Biochemist: The target is a type II toxin-antitoxin system RelE/ParE family toxin from Streptosporangiales: MYAVHVGSEVAEAQIDDLSDPEVDVLLEIYEVLRLTPGNGRMLSPRGNMYVWDYKGISVTYILLAEQGEVAVLRVDRFPV

The starting binder is a nanobody, numbered sequentially: QVQLVESGGGMVQPGGSLRLSCAASGFTFSDYEMAWVRRAPGKGPEWVSTISPSGGDTYYADSVKGRFTISRDNAKNTLYLQMNSLKPEDTALYYCARLLFDDDGYDYPYDIYWGQGTQVTVSS

Co-folded model of the target and the binder:
């Protein structure tokens, strides 16, 4: 199980701007990232950077496997 | 403040070509790995290509390898993507992205930026 935390000021600002329903979606994504963060779509083959998409929210994150951590770098909306 | 402005998108027929540009400002462009990321309708971001700070190393997603060429002009603070043999599957909003600072890896905070995107539409 991984510890999920916000790892950037960009993500902090994006999360602050979410509506209550969008926060609920984000929390569902966090549950997945705590369990299986390696199943995300790789955003760069040179790093451990991944994306998880769910219900119009995209979370971009770094998987810190040796530390057992996930650092959330962006939270973006996209039209479904 | 970091600014990335993409341009060069448009509508093109299958088999056509486009060249995208990205004007960068507000940071030392030559210190950063840069990337192109695209978002197809109804999908999240997908990695397309990455270029090292010097331009000496380039990387491509399998879906674009052999058709797309990433380049940069550090004197002009500009990133490019040459897209040839375009397919309908390449239809997307294309973003220029500044990735993590090369020397420090992932020192907190890790801010990733991309611009507003430029639309590429491949349709007959």
């Amino acid at each position: 199980m991984y510890a999920v935390h916000v790892g950037s000021e960009v993500a902090e600002a994006q999360i602050d701007d979410l509506s209550d329903p969008e926060v609920d979606v984000l929390l569902e994504i966090y549950e997945v990232l705590r369990l299986t963060p390696g199943n995300g779509r790789m955003l760069s083959p040179r790093g451990n950077m991944y994306v998880w998409d769910y219900k119009g929210i995209s979370v971009t994150y770094i998987l810190l496997a040796e530390q057992g951590e996930v650092a959330v770098l962006r939270v973006d909306r996209f039209p479904v | 403040q970091v600014q990335l402005v993409e341009s060069g998108g448009g509508m093109v027929q299958p088999g056509g070509s486009l060249r995208l540009s990205c004007a960068a400002s507000g940071f030392t462009f030559s210190d950063y790995e840069m990337a192109w990321v695209r978002r197809a309708p109804g999908k999240g971001p997908e990695w397309v290509s990455t270029i090292s700070p010097s331009g000496g190393d380039t990387y491509y997603a399998d879906s674009v390898k052999g058709r797309f060429t990433i380049s940069r002009d550090n004197a002009k603070n500009t990133l490019y993507l040459q897209m040839n043999s375009l397919k309908p599957e390449d239809t997307a909003l294309y973003y220029c992205a500044r990735l993590l600072f090369d020397d420090d890896g992932y020192d907190y905070p890790y801010d990733i930026y991309w611009g507003q995107g430029t639309q590429v539409t491949v349709s007959s």

Structural biologist: All structures and binding effects here are computed predictions, not measurements.

Biochemist: Does the first round, Y59T with P109S, tighten or loosen binding?

Structural biologist: In the binder, CDR2's Y59 rests against target R46, while CDR3's P109 grazes target G7, S8 and E9. Predicted binding loosens, so the starting design remains the incumbent. No reliable pose emerges to explain why.

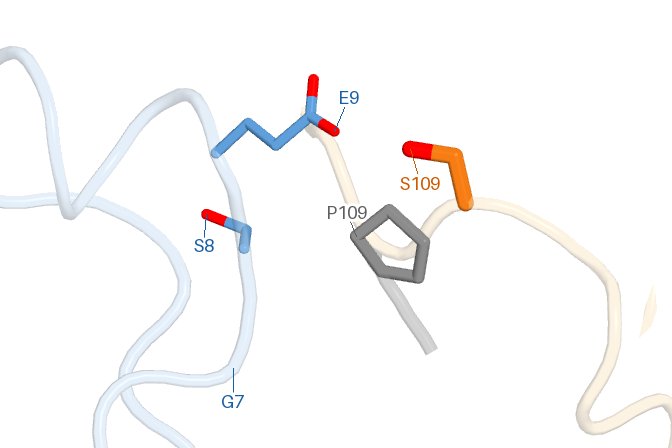
P109S near target G7, S8 and E9, with the old side chain gray, the new orange and target residues blue. Dashes in these pictures mark polar contacts in a single prediction; some don't hold up in repeat predictions, and the text doesn't count them.

Biochemist: Does P109Y with I112E affect binding?

Structural biologist: Besides that proline, this replaces CDR3's I112, which nestles against target M49, L73 and R74. Predicted binding weakens. The pose is uncertain, but a charge probably suits that greasy patch poorly.

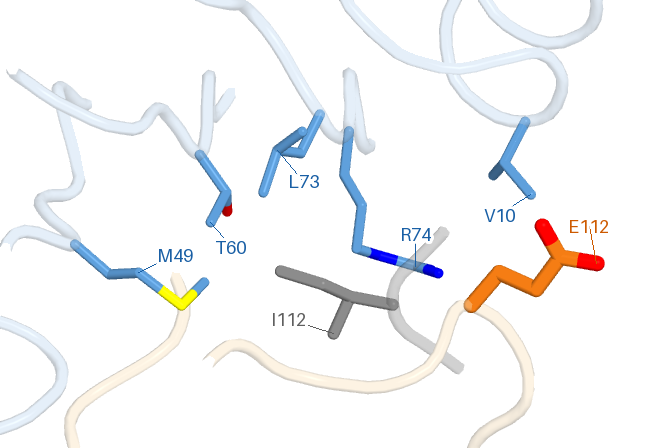
I112E with target M49, L73 and R74.

Biochemist: Is P109H with I112D better, worse or the same?

Structural biologist: The same contacts are at stake, and the prediction is worse. Again there is no dependable pose; burying an acid may be costly, though either mutation could be responsible.

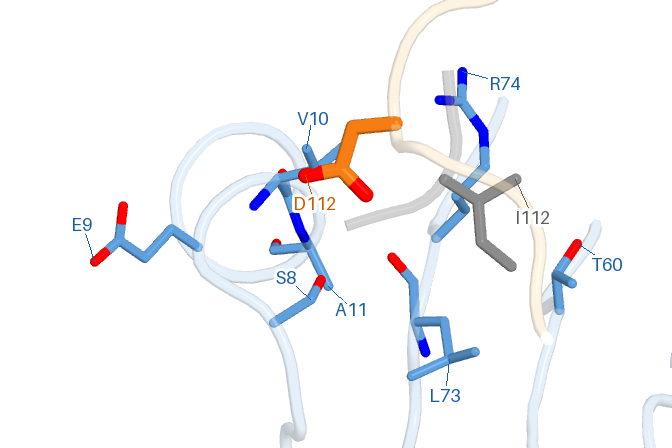
I112D overlaid on the earlier pose, with target V10, L73 and R74.

Biochemist: Does L99F improve or worsen binding?

Structural biologist: CDR3's L99 only brushes target S44. The mutation improves predicted binding and joins the incumbent. Phenylalanine reaches target M49, whose flexible, sulfur-containing side chain is plausibly a good partner for a ring.

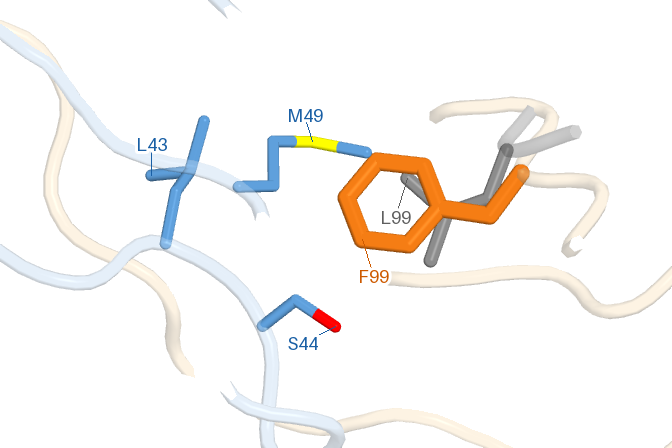
L99F with target L43, S44 and M49.

Biochemist: What consequence does E33Y with I112H have?

Structural biologist: CDR1's E33 forms a salt bridge with target R46, and binder I112 occupies the hydrophobic patch. Modelled binding becomes far weaker, with no trustworthy pose. Both interactions may suffer.

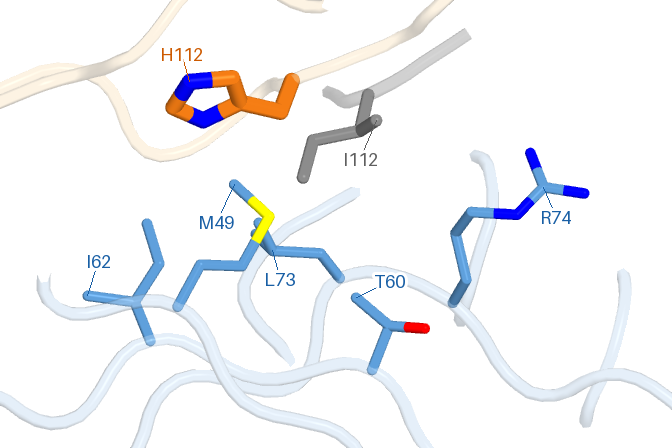
I112H with target M49, L73 and R74.

Biochemist: Does E33H alone bind more tightly or more loosely?

Structural biologist: It removes the acid paired with target R46, and predicted binding is far looser. The pose is unresolved, but histidine cannot supply a negative charge, suggesting that the salt bridge matters.

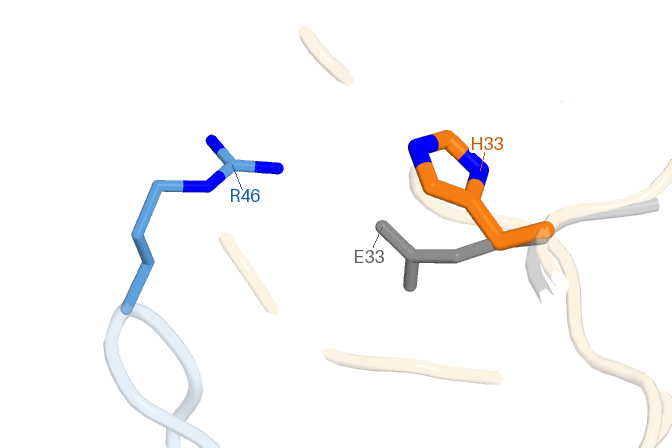
E33H with target R46.

Biochemist: Do Y59T, F101H and D111Y together affect binding?

Structural biologist: Binder Y59 now touches target P45. In CDR3, F101 has no stable partner, while D111 hydrogen-bonds to target E9's backbone and touches V10. Computed binding weakens. Y111 meets target M49 instead, and the other two make no lasting contact. Binder F99 loses target M49, and binder Y110 loses its backbone bond to target G7, suggesting a displaced loop.

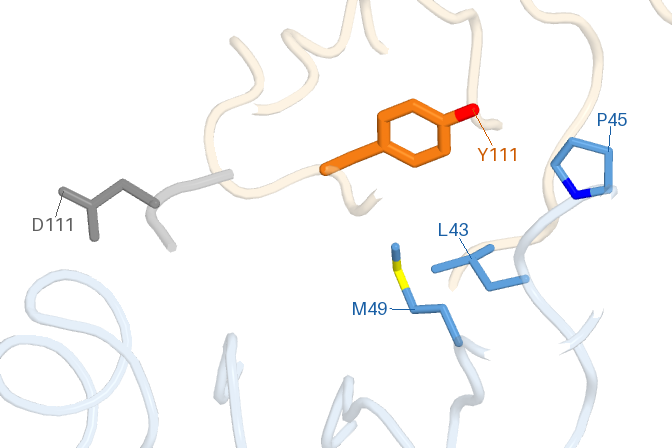
D111Y with target L43, P45 and M49, the old binder overlaid on the new pose.

Biochemist: Is I112L better, worse or the same?

Structural biologist: The isoleucine contacts target M49, L73 and R74, its backbone hydrogen-bonding to R74. The prediction is better, and leucine is kept. The contacts are unchanged and don't explain the gain; perhaps its different branching fits more comfortably.

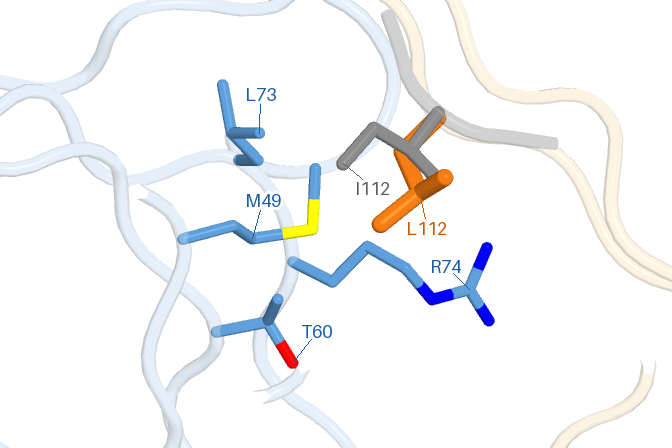
I112L with target M49, T60, L73 and R74.

Biochemist: Does F101Q with D103L help or hurt?

Structural biologist: In this incumbent's CDR3, F101 lies against target S44, R46 and M49, and D103 forms a salt bridge with R46. The pair hurts predicted binding. Q101 disengages, while binder L103 and L100 meet target I62, apparently too little compensation for the lost ring and charge.

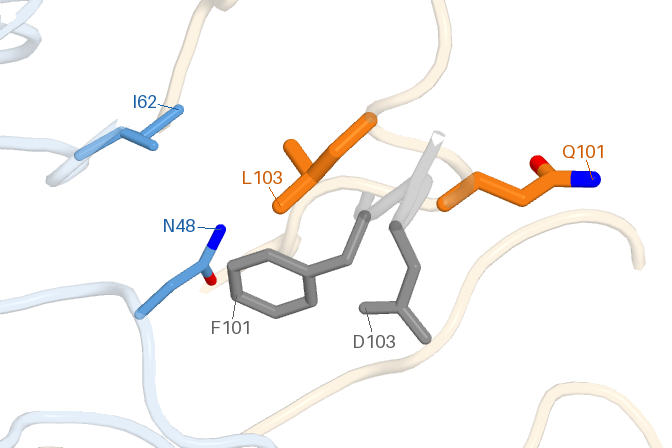
F101Q and D103L with target N48 and I62, the old binder overlaid on the new pose.

Biochemist: What does P109G do?

Structural biologist: The proline skims target G7 and S8. Modelled binding becomes weaker. Glycine still skims G7, so contacts explain little; proline's rigidity may help shape CDR3.

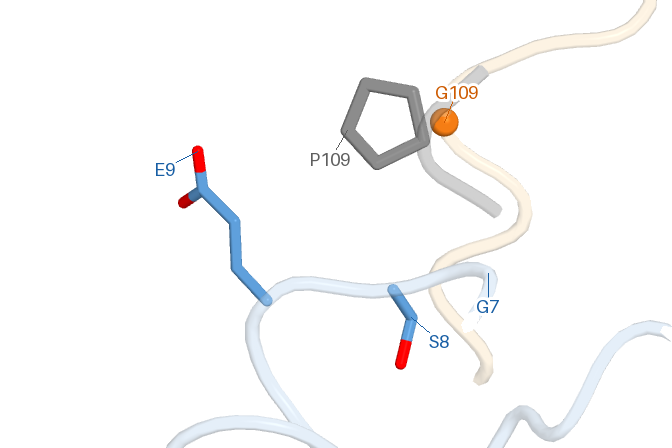
P109G with target G7, S8 and E9.

Biochemist: Does D31S with L100W tighten or loosen binding?

Structural biologist: Neither CDR1's D31 nor CDR3's L100 touches the target consistently. Predicted binding tightens, and both mutations carry forward. Neither new residue finds a steady partner, so contacts leave the gain unexplained.

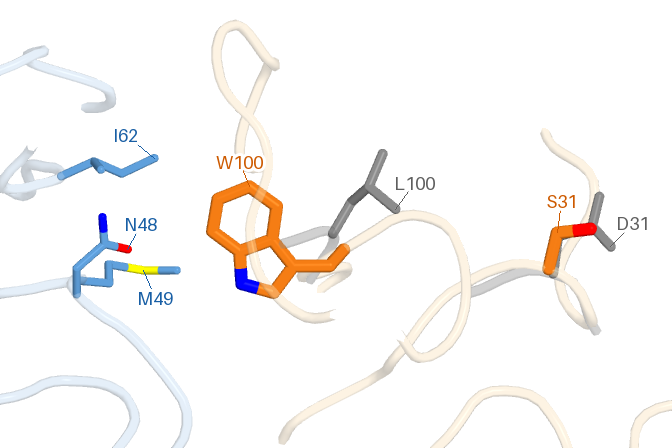
L100W and D31S with target N48, M49 and I62.

Biochemist: Does L112F affect binding?

Structural biologist: The leucine sits against target L73 and R74, keeping the backbone bond. Computed binding weakens sharply. Phenylalanine retains those contacts and adds target L43, M49 and T60, but binder Y110 loses target L73. The ring may be too bulky, disturbing its neighbors despite touching more.

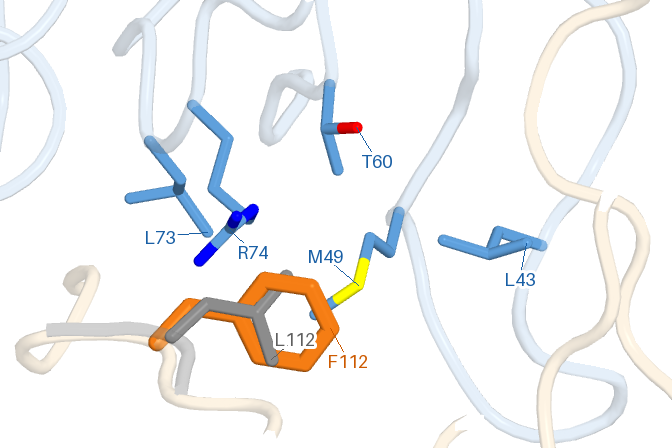
L112F with target L43, M49, T60, L73 and R74.

Biochemist: How does D111I compare with the incumbent?

Structural biologist: The aspartate hydrogen-bonds to the backbone of target E9 and V10, despite E9's nearby negative charge. The prediction is far worse. Isoleucine shifts to target L43 and M49, and binder L112 loses its packing against target R74. Those hydrogen bonds probably outweigh the repulsion.

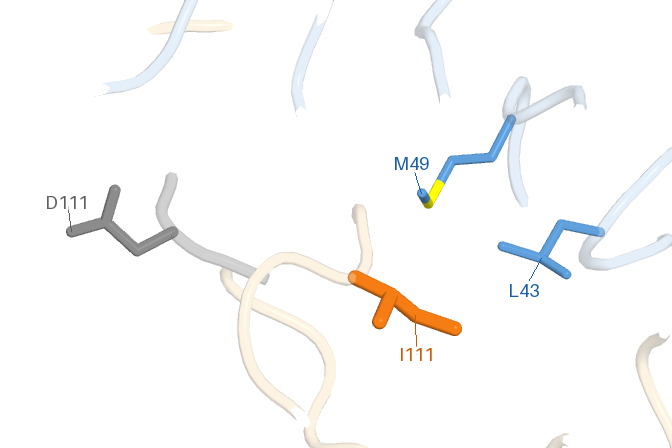
D111I with target L43 and M49, the old binder overlaid on the new pose.

Biochemist: Does P109Q improve or worsen binding?

Structural biologist: Here the proline just brushes target G7. The mutation greatly worsens predicted binding. Glutamine has no persistent contact, and so large an effect again suggests a role in loop shape.

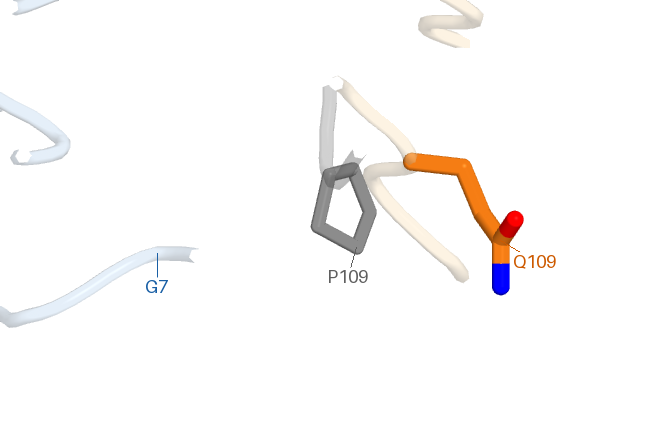
P109Q with target G7.

Biochemist: What follows from F99D with Y106L?

Structural biologist: Binder F99 leans on target S44 and M49, and CDR3's Y106 also touches M49. Modelled binding becomes much weaker. D99 hydrogen-bonds to target S44, while L106 disengages. Losing both rings around M49 probably outweighs gains elsewhere, including a salt bridge from binder R39 to target D76.

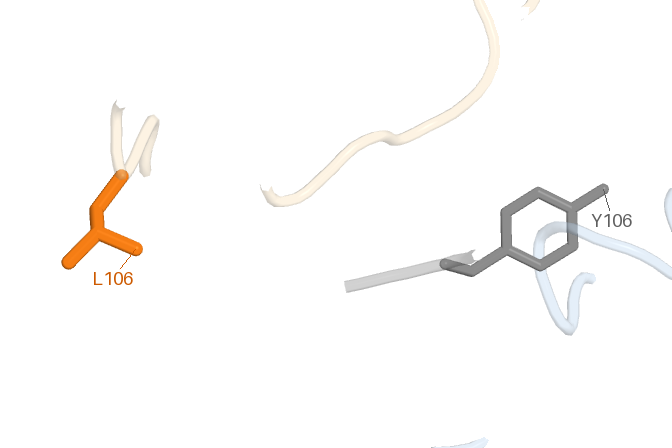
Y106L, the old binder overlaid on the new pose, with no target residue close enough to draw.

Biochemist: Do F99R, W100M and Y113R tighten or loosen binding?

Structural biologist: In CDR3, F99 contacts target S44 and M49, W100 lacks a regular partner, and Y113 covers target V10. Predicted binding is far looser, without a credible pose. Arginines may be poor substitutes for rings on these largely nonpolar spots.

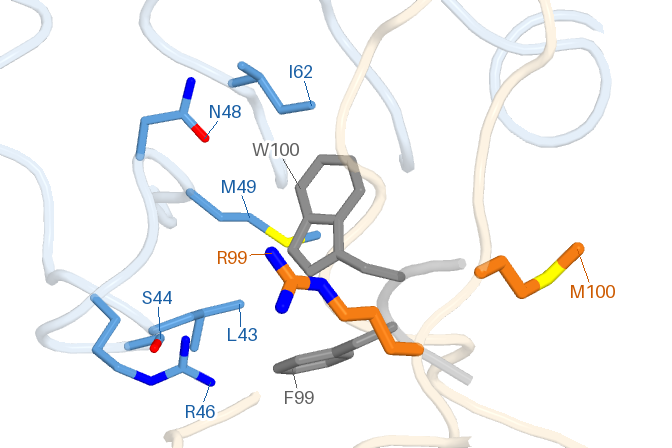
F99R and W100M with target S44, R46 and M49.

Biochemist: Do S52D, W100F and D103S change binding?

Structural biologist: Binder W100 and CDR2's S52 have no stable contacts, and D103 now only grazes target R46. Computed binding improves, and all three are kept. F100 settles against target M49, S103's backbone hydrogen-bonds to R46, and D52 stays unengaged. Either new contact could help, but this round isolates neither.

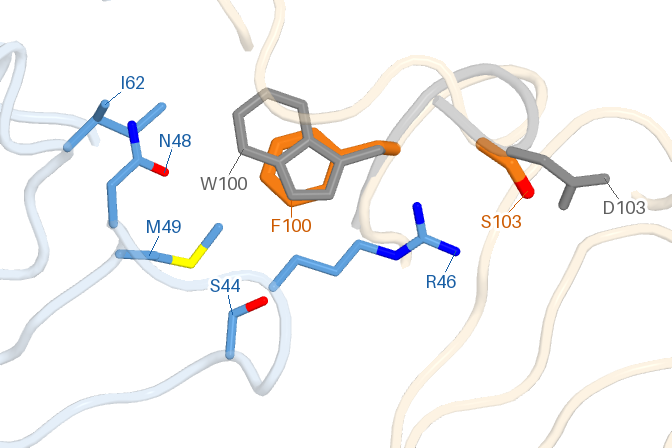
W100F and D103S with target R46, N48 and M49.

Biochemist: Is E33Y with Y106W and Y108K better, worse or the same?

Structural biologist: Binder E33 pairs with target R46, and Y106 touches target N48 and I62. CDR3's Y108 lies across target H5, G7, L64 and A71, hydrogen-bonding to H5. The prediction is far worse. Y33 hydrogen-bonds to R46 and W106 reaches target H5, L64 and E69, but K108 disengages and binder F100 loses target M49. The lost salt bridge and Y108 ring are plausible causes.

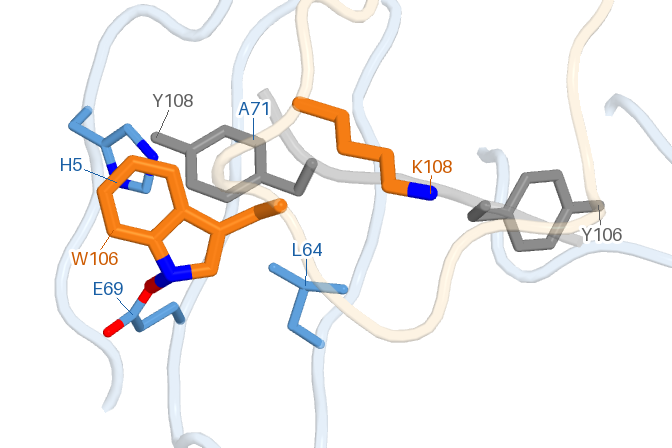
Y106W and Y108K with target H5, L64, E69 and A71, the old binder overlaid on the new pose.

Biochemist: Which design is best overall?

Structural biologist: The one carrying D31S, S52D, L99F, L100F, D103S and I112L relative to the start: QVQLVESGGGMVQPGGSLRLSCAASGFTFSSYEMAWVRRAPGKGPEWVSTIDPSGGDTYYADSVKGRFTISRDNAKNTLYLQMNSLKPEDTALYYCARFFFDSDGYDYPYDLYWGQGTQVTVSS

Its predicted binding is far better than the starting design's, with moderate confidence in the interface.

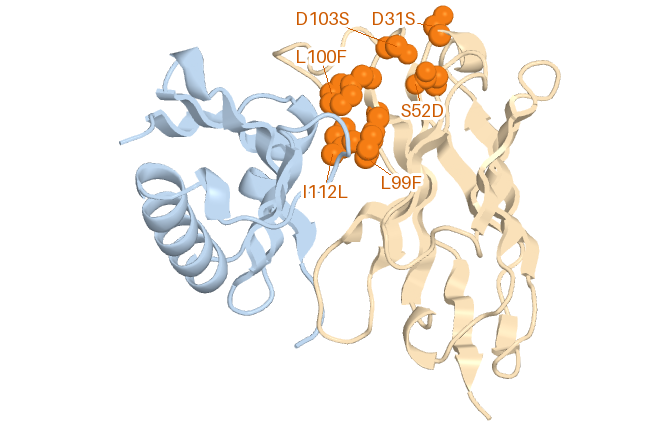
The final complex, target pale blue and binder pale orange, with side chains differing from the start as orange spheres.

Biochemist: What does this target want from a binder?

Structural biologist: The predictions favor a CDR3 with well-fitted hydrophobic side chains: leucine at 112 against target T60, L73 and R74, and phenylalanine at 99 near target S44 and M49. Binder F100, Y106, Y108, Y110 and Y113 extend that surface, though their individual contributions are less certain. Framework V37 and W47 cover target L43, and framework W114 meets target R74.

They also favor binder E33 for its salt bridge to target R46, D111 for hydrogen bonds to the target backbone, and P109, probably for loop shape. They disfavor replacing those three, putting charge or extra bulk at 112, and trading contacting aromatic rings for charged residues.